# Side-chain chemistry of a minibinder against a SnoaL-like domain

The site on this SnoaL-like domain-containing protein poses a mixed chemical problem. Its strands place hydrophobic side chains beside acidic ones and backbone polar groups, with a helix and the N-terminal loop nearby. A binder must cover the nonpolar surface while compensating polar groups for the water it displaces.

Target sequence: MTMTMPGPIAKYFAADRTGGEAFADCFAETAIVRDEGQVHEGRAAILRWKSGASAKYSYTSEPFAIEQDGEKTIVLSHLTGNFPGSPIDLRYAFTLEGDRIARLEIGS

Starting binder, a helical protein of 76 residues: EVSVEEAIARARRSVRRGRRYFRRQGREREFRRQDRYFLAVMVEYFPETMTLDGRRVSRRTARAEIARAVRRALAQ

Structure prediction before any mutation:
Amino acid sequence: MTMTMPGPIAKYFAADRTGGEAFADCFAETAIVRDEGQVHEGRAAILRWKSGASAKYSYTSEPFAIEQDGEKTIVLSHLTGNFPGSPIDLRYAFTLEGDRIARLEIGS
Amino acid sequence: EVSVEEAIARARRSVRRGRRYFRRQGREREFRRQDRYFLAVMVEYFPETMTLDGRRVSRRTARAEIARAVRRALAQ
Repeated sequence: MTMTMPGPIAKYFAADRTGGEAFADCFAETAIVRDEGQVHEGRAAILRWKSGASAKYSYTSEPFAIEQDGEKTIVLSHLTGNFPGSPIDLRYAFTLEGDRIARLEIGS
Repeated sequence: EVSVEEAIARARRSVRRGRRYFRRQGREREFRRQDRYFLAVMVEYFPETMTLDGRRVSRRTARAEIARAVRRALAQ
């Protein structure tokens, strides 16, 4: 069986190039993002988190692997940019609810 | 505006990196199961405006060119 990337996860990485409302739309209304020890709850907070990162840094994200870990879909992506520690591979752990992202945890 | 040439270059980097990741772990069979992931990421969510050889091309043409490049890279 060929592994495929679920639509909302593909939208997440595609919207990373543009940001904005299209980015927030891939999340459920009550979604949670955990990144750098911080928790962002709801689409408004998630959009602020993404906008803040985009205002501070310029980077590209190039996904290169997808795996299943129980109910989580794991995507590995190579990030290159002007942030400290660049380049880096990050591990995105997605939990889906229907066709939306309910939870995202990002680590290295 | 995004060129098809750059999209192909990004896709090739991702394929090389993915192959290396799985191979170094002895899991190359899992890498070979990822072809639809690369096609979905590289083809489905590009901006509407793309160029090839400096000229705007239809989304259909851009998708076909990128998909061919991804499939060639996966076959190596």

All structures and binding effects here are computed, not measured, and may be mistaken. Each variant changes the binder and is compared with the parent sequence, the best design up to that point.

## R to K at position 17, R to Q at 33

Binder R17, in helix 1, forms a salt bridge with target E62 and lies against F64 and H78. Binder R33, in helix 2, contacts target T2 and the M3 backbone. For this binder, the changes are predicted to hinder binding. K17 pairs with target D89 instead of E62, and Q33 only grazes the N-terminus. Either loss could be responsible.

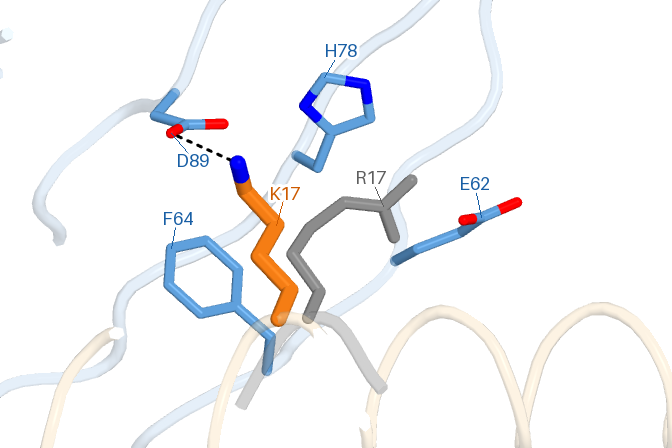
R to K at position 17 (old side chain gray, new orange), with target E62, F64, H78 and D89 in blue. Only one of the repeated predictions is pictured each time, with dashes for its possible hydrogen bonds; some don't hold up in repeat predictions, and the text doesn't count them.

## T to E at position 61, R to E at 72

Neither helix 3 residue has a lasting target contact. Looking at these changes, the computed verdict is neutral. The glutamates also stay clear of the target, which probably explains why their charge is tolerated.

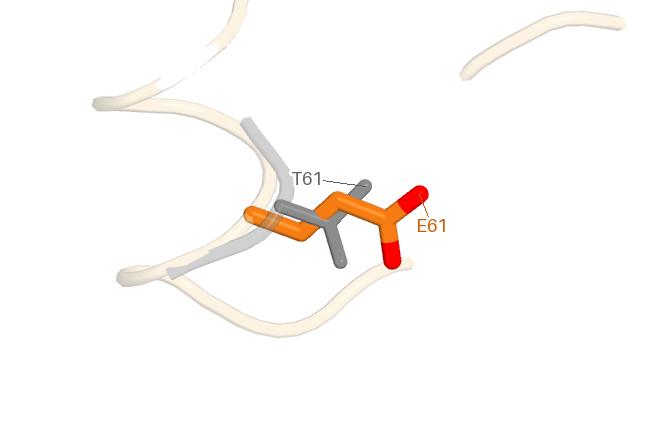
T to E at position 61, with no target residue nearby.

## R to Y at position 17, Y to L at 45

Binder R17 pairs with target E62, while Y45, in helix 2, covers target A10, K11 and A14. Following these changes, the modelled complex is less stable. Y17 hydrogen-bonds to target H78 and D89, and L45 meets target F13 and P63. The binder shifts, and its Y21 loses a hydrogen bond to target E67, so the new contacts apparently fail to repay the old.

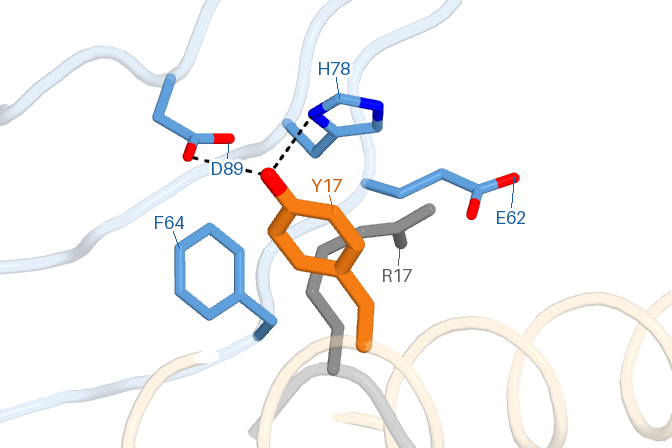
R to Y at position 17, with target E62, F64, H78 and D89.

## E to G at position 44

Binder E44, in helix 2, has no consistent partner. The predicted complex bearing glycine is likely no different from the parent's. G44 just brushes target A14, suggesting that the glutamate contributes little.

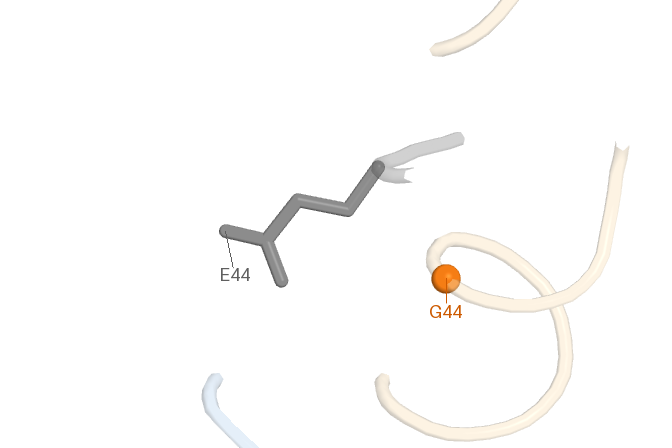
E to G at position 44, with no target residue close enough to draw.

## R to K at position 17, Y to Q at 21, R to M at 27 and 33

Binder Y21, in helix 1, rests on target F64, A65 and L76 and hydrogen-bonds to E67, which also pairs with binder loop residue R27. R17 and R33 hold target E62 and the N-terminus. For this binder, the changes are predicted to hinder binding severely. No reliable binding arrangement emerges, so contacts cannot explain the loss.

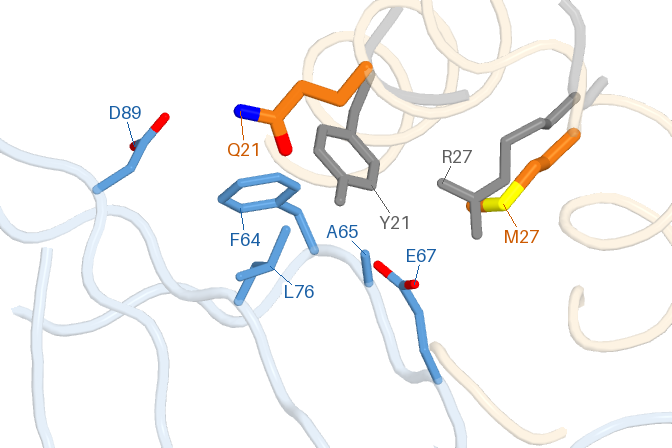
Y to Q at position 21 and R to M at 27, overlaid on the parent's pose, with target F64, A65, E67 and L76.

## R to G at position 13, R to N at 17

Both helix 1 arginines form salt bridges with target E62. Here the computed verdict is strongly unfavorable. N17 still touches target F64 and H78, but G13 has no steady partner and the binder moves. Losing both bridges is a plausible cause, and glycine may also weaken the helix.

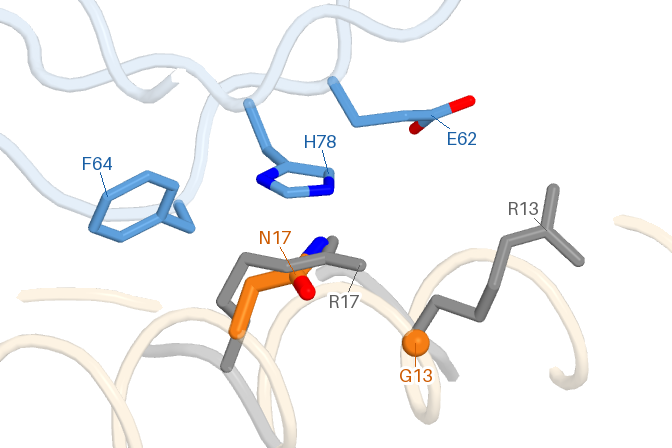
R to N at position 17 and R to G at 13, with target E62, F64 and H78.

## R to I at position 13, Y to E at 21, F to E at 22, R to K at 33

The binder's two rings flank target A65, while R13 and R33 engage target E62 and the N-terminus. Following these changes, the complex is predicted to be far less stable. The binder cannot be placed with confidence, so repulsion between its new glutamates and target E67 remains conjecture.

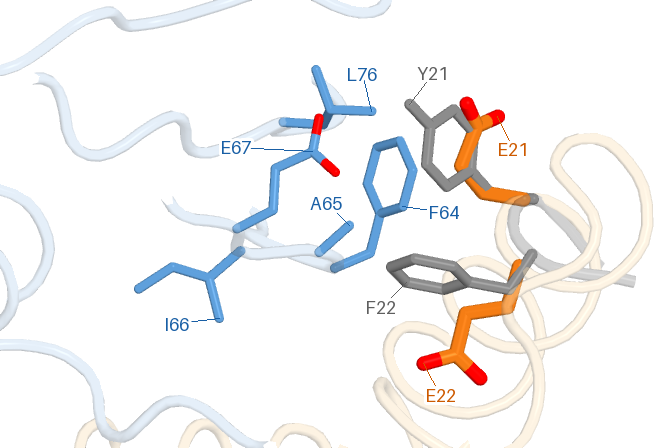
Y to E at position 21 and F to E at 22, with target F64, A65, E67 and L76.

## R to L at position 13, F to S at 22, R to V at 36, Y to L at 37

Binder R13, F22 and R36 touch target E62, A65 and the N-terminal threonines, respectively. Y37, in helix 2, contacts target M5 and I66 and hydrogen-bonds to the P63 and F64 backbone. The modelled complex is likely much looser than the parent's. L13, S22 and V36 disengage, and L37 reaches only target T2 and T4. The losses probably accumulate.

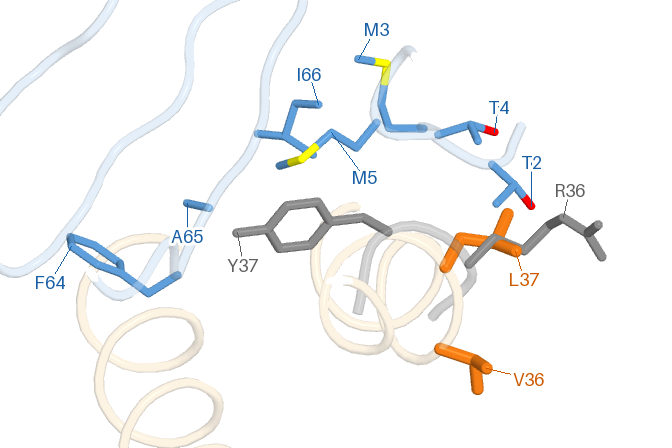
Y to L at position 37 and R to V at 36, with target T2, T4, M5, F64 and I66.

## R to I at position 27, R to K at 36, Y to F at 37, Y to R at 45

In order, the old residues engage target E67, the N-terminal threonines, the strand around F64 and the helix. For this binder, the set is predicted to be binding-neutral. I27 loses the salt bridge and K36 retains target T2. F37 gives up hydrogen bonds but adds target A65 and V75, while R45 bonds to the target's S61 backbone. Gains may offset losses.

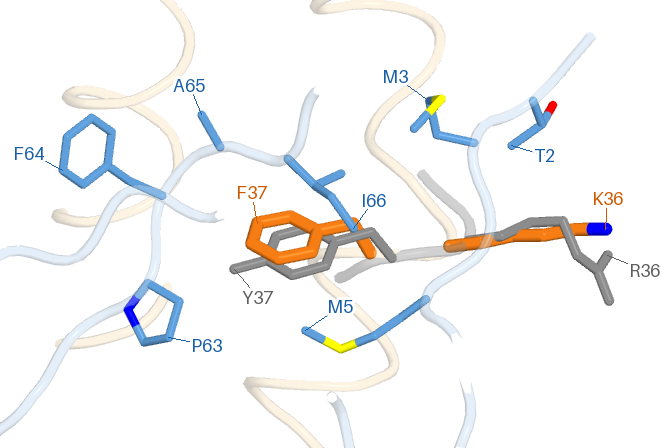
Y to F at position 37 and R to K at 36, with target T2, M5, P63, F64 and I66.

## R to Y at position 17, D to N at 35, R to S at 36, Y to A at 45

Binder R17 pairs with target E62, D35 and R36 lie by target T2, and Y45 covers the target helix. Looking at this combination, the predicted verdict is unfavorable. Y17 bonds to target H78 and D89, and N35 to the target's I66 backbone, while S36 disengages and A45 keeps only target A14. The binder shifts and its R13 also releases target E62, perhaps outweighing the new bonds.

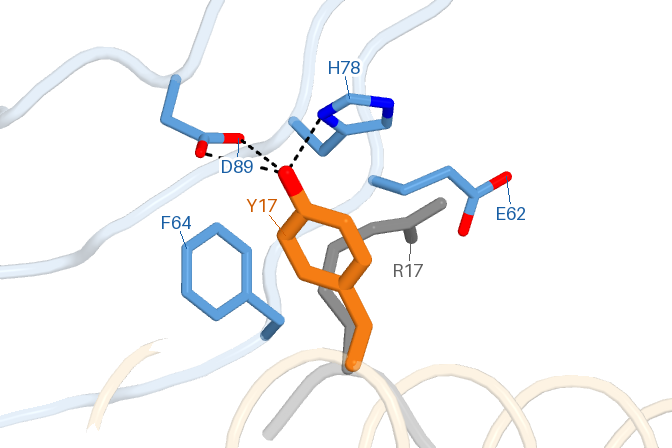
R to Y at position 17, beside target E62, F64, H78 and D89.

## A to Q at position 40, V to L at 41, E to G at 44, Y to I at 45

Along binder helix 2, A40 and E44 lack steady partners, V41 touches target M5, and Y45 lies on the target helix. Following these changes, the modelled complex is more stable, and this variant becomes the parent sequence. In a shifted pose, Q40 bonds to the target's M5 backbone, L41 spans target M5 and P63, and I45 meets target F13 and P63. Branched aliphatic groups plausibly suit this nonpolar patch, although no single change can be credited.

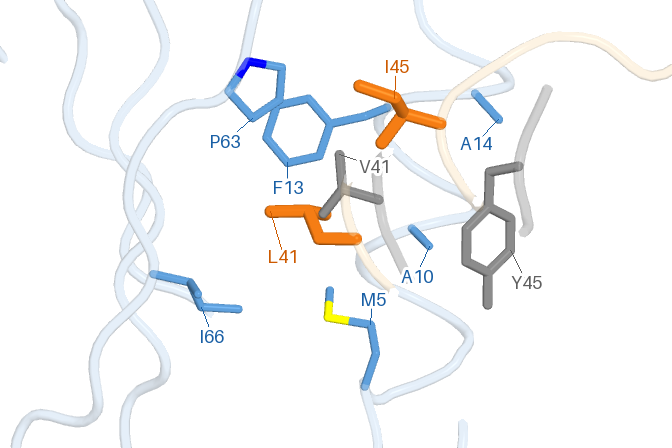
Y to I at position 45 and V to L at 41, the old binder overlaid on the new pose, with target M5, F13, A14 and P63.

## S to A at position 14, Y to L at 21, Q to F at 34, Y to F at 37

Binder S14 and Y21 hydrogen-bond to the target's P63 backbone and E67, respectively. Q34 skims target I66, and Y37 covers the N-terminal loop. The predicted complex is likely far looser than the parent's. A14 and L21 cannot make those bonds, and L21 scarcely reaches the strands. F34 finds target M3, and F37 touches target M5, A65 and I66. Greater hydrophobicity seems a poor substitute for well-placed polar groups.

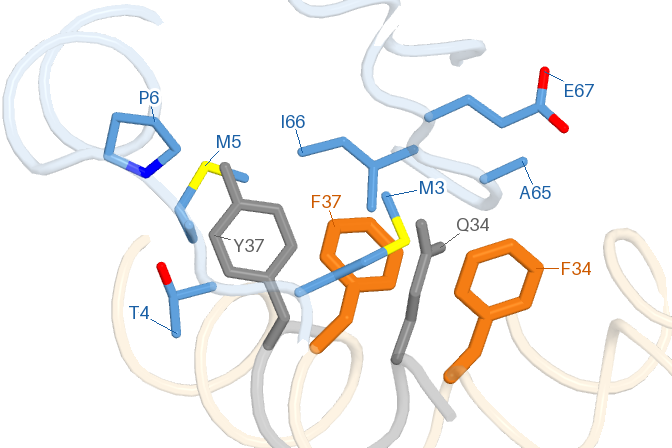
Y to F at position 37 and Q to F at 34, with target M3, M5, A65 and I66.

## R to M at position 17

Binder R17 still combines packing against target F64 and H78 with a salt bridge to E62. For this binder, methionine is predicted to hinder binding. M17 keeps the packing but loses the bridge, and binder M42 and I45 leave target P63. This isolated change suggests that arginine supplies useful charge as well as bulk.

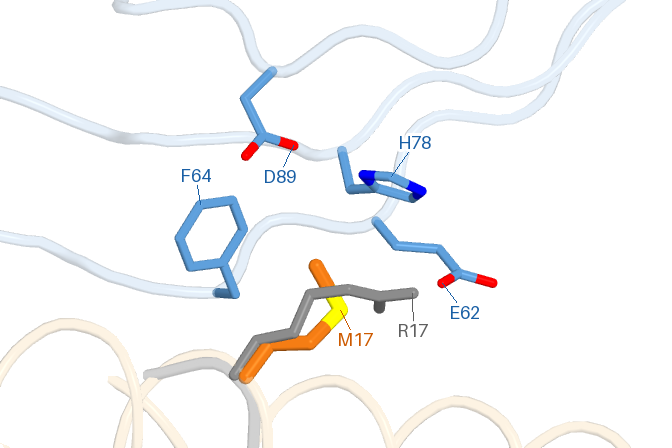
R to M at position 17, with target E62, F64, H78 and D89.

## Y to A at position 37, L to Y at 74

Binder Y37 contacts target M3 through P6 and I66, whereas L74, in helix 3, has no lasting contact. Looking at this pair, the computed verdict is favorable, and both changes are carried forward. A37 sits against target M3, T4 and M5, making a backbone hydrogen bond with M3, and binder F38 gains target P63 and I66. A small residue may let helix 2 settle better, though the unengaged Y74 could act indirectly.

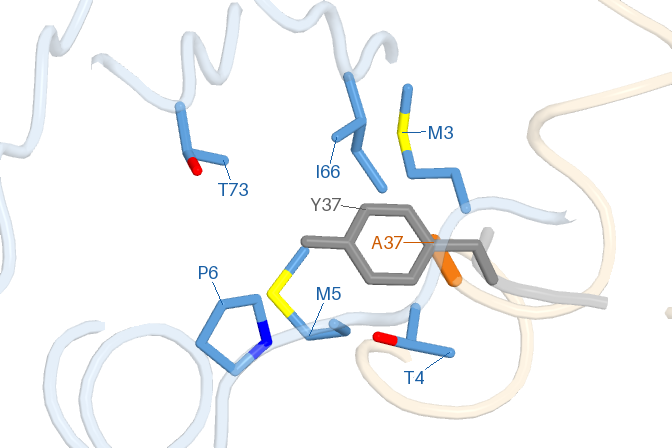
Y to A at position 37, with target M3, T4, M5, P6 and I66.

## F to M at position 38

Binder F38, in helix 2, lies against target P63, F64 and I66. Following this change, the complex is predicted to be more stable, and M38 enters the parent sequence. It keeps those partners and adds target A65, while hydrogen bonds to the N-terminal loop rearrange. Flexible methionine probably follows the strand surface better than a rigid ring.

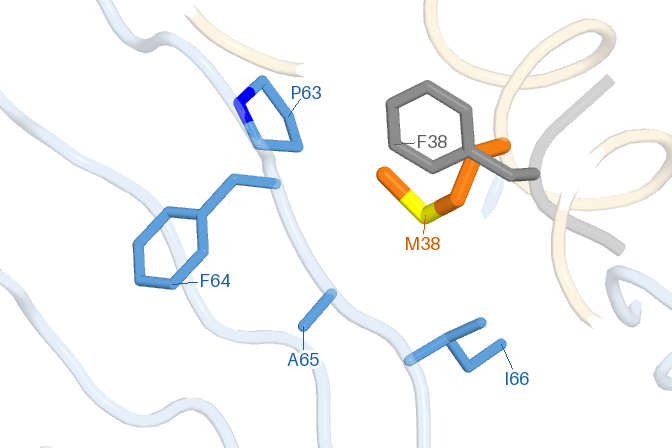
F to M at position 38, with target P63, F64, A65 and I66.

## A to Y at position 37, M to F at 38, I to S at 45, R to E at 60

Binder A37, M38 and I45 touch the target's N-terminal loop, strand and F13, respectively, while R60 is unengaged. The modelled complex is likely much looser than the parent's. Y37 keeps the loop contacts and E60 remains free, but F38 loses target A65 and S45 loses target F13. Undoing the methionine gain probably contributes, perhaps compounded by placing a small polar residue beside a hydrophobic patch.

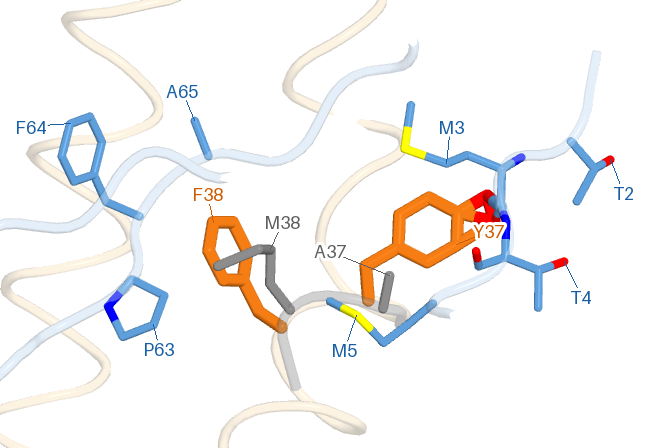
A to Y at position 37 and M to F at 38, with target M3, M5, P63, F64 and A65.

## R to V at position 10, R to Y at 17

In binder helix 1, R10 leans on target E62 and R17 forms a salt bridge with it. For this binder, the changes are predicted to be binding-neutral. V10 retains the contact and Y17 bonds to target H78 and D89, while binder Y21 releases target E67. The contacts do not explain why tyrosine fares better in this combination than earlier.

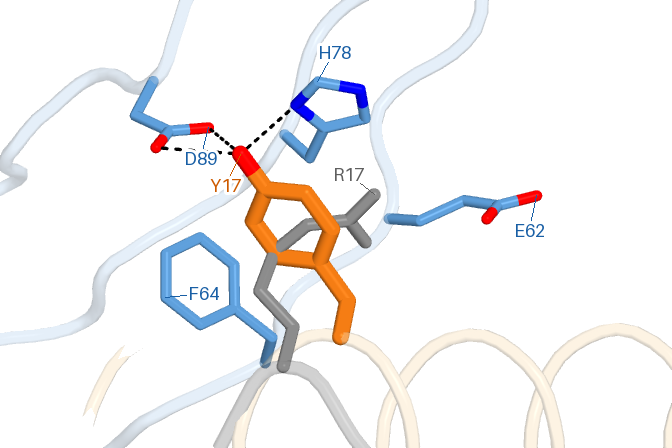
R to Y at position 17, among target E62, F64, H78 and D89.

## R to W at position 13, Y to D at 21, R to F at 33, M to Y at 38

Binder R13 and Y21 engage target E62 and E67, R33 holds the target's N-terminus, and M38 covers target P63 through I66. The computed verdict on these changes is strongly unfavorable. No dependable pose results, so lost polar partners, crowding and charge repulsion remain only possibilities.

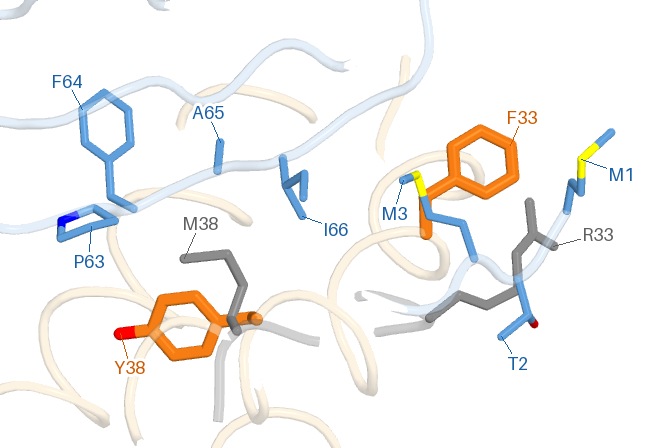
M to Y at position 38 and R to F at 33, with target M1, M3, P63, F64 and I66.

## The resulting design and the target's preferences

The best design is the variant that introduces M38, and it is predicted to bind far better than the start. It also carries A37, Q40, L41, G44, I45 and Y74.

Final sequence: EVSVEEAIARARRSVRRGRRYFRRQGREREFRRQDRAMLQLMVGIFPETMTLDGRRVSRRTARAEIARAVRRAYAQ

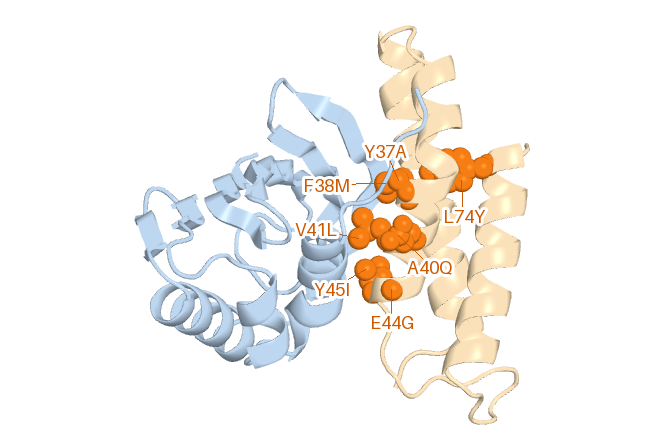
The final complex, with the target pale blue, the binder pale orange and side chains differing from the start as orange spheres.

On binder helix 1, the predictions favor polar bonding combined with packing: arginines at 13 and 17 for target E62, a small hydrogen-bond donor at 14 for the target's P63 backbone, and tyrosine at 21 for target F64, L76 and E67. Of these, only position 17 is tested alone.

On helix 2, they favor aliphatic side chains, most clearly methionine at 38 across target P63 through I66. Grouped changes support a small residue at 37, glutamine at 40, and branched hydrophobic residues at 41 and 45 against target M5, F13 and P63.

The predictions argue against removing both salt bridges to target E62, placing acids at binder positions 21 and 22, or shrinking position 45. Binder positions 44, 61 and 72, which contact little or nothing, appear tolerant of change.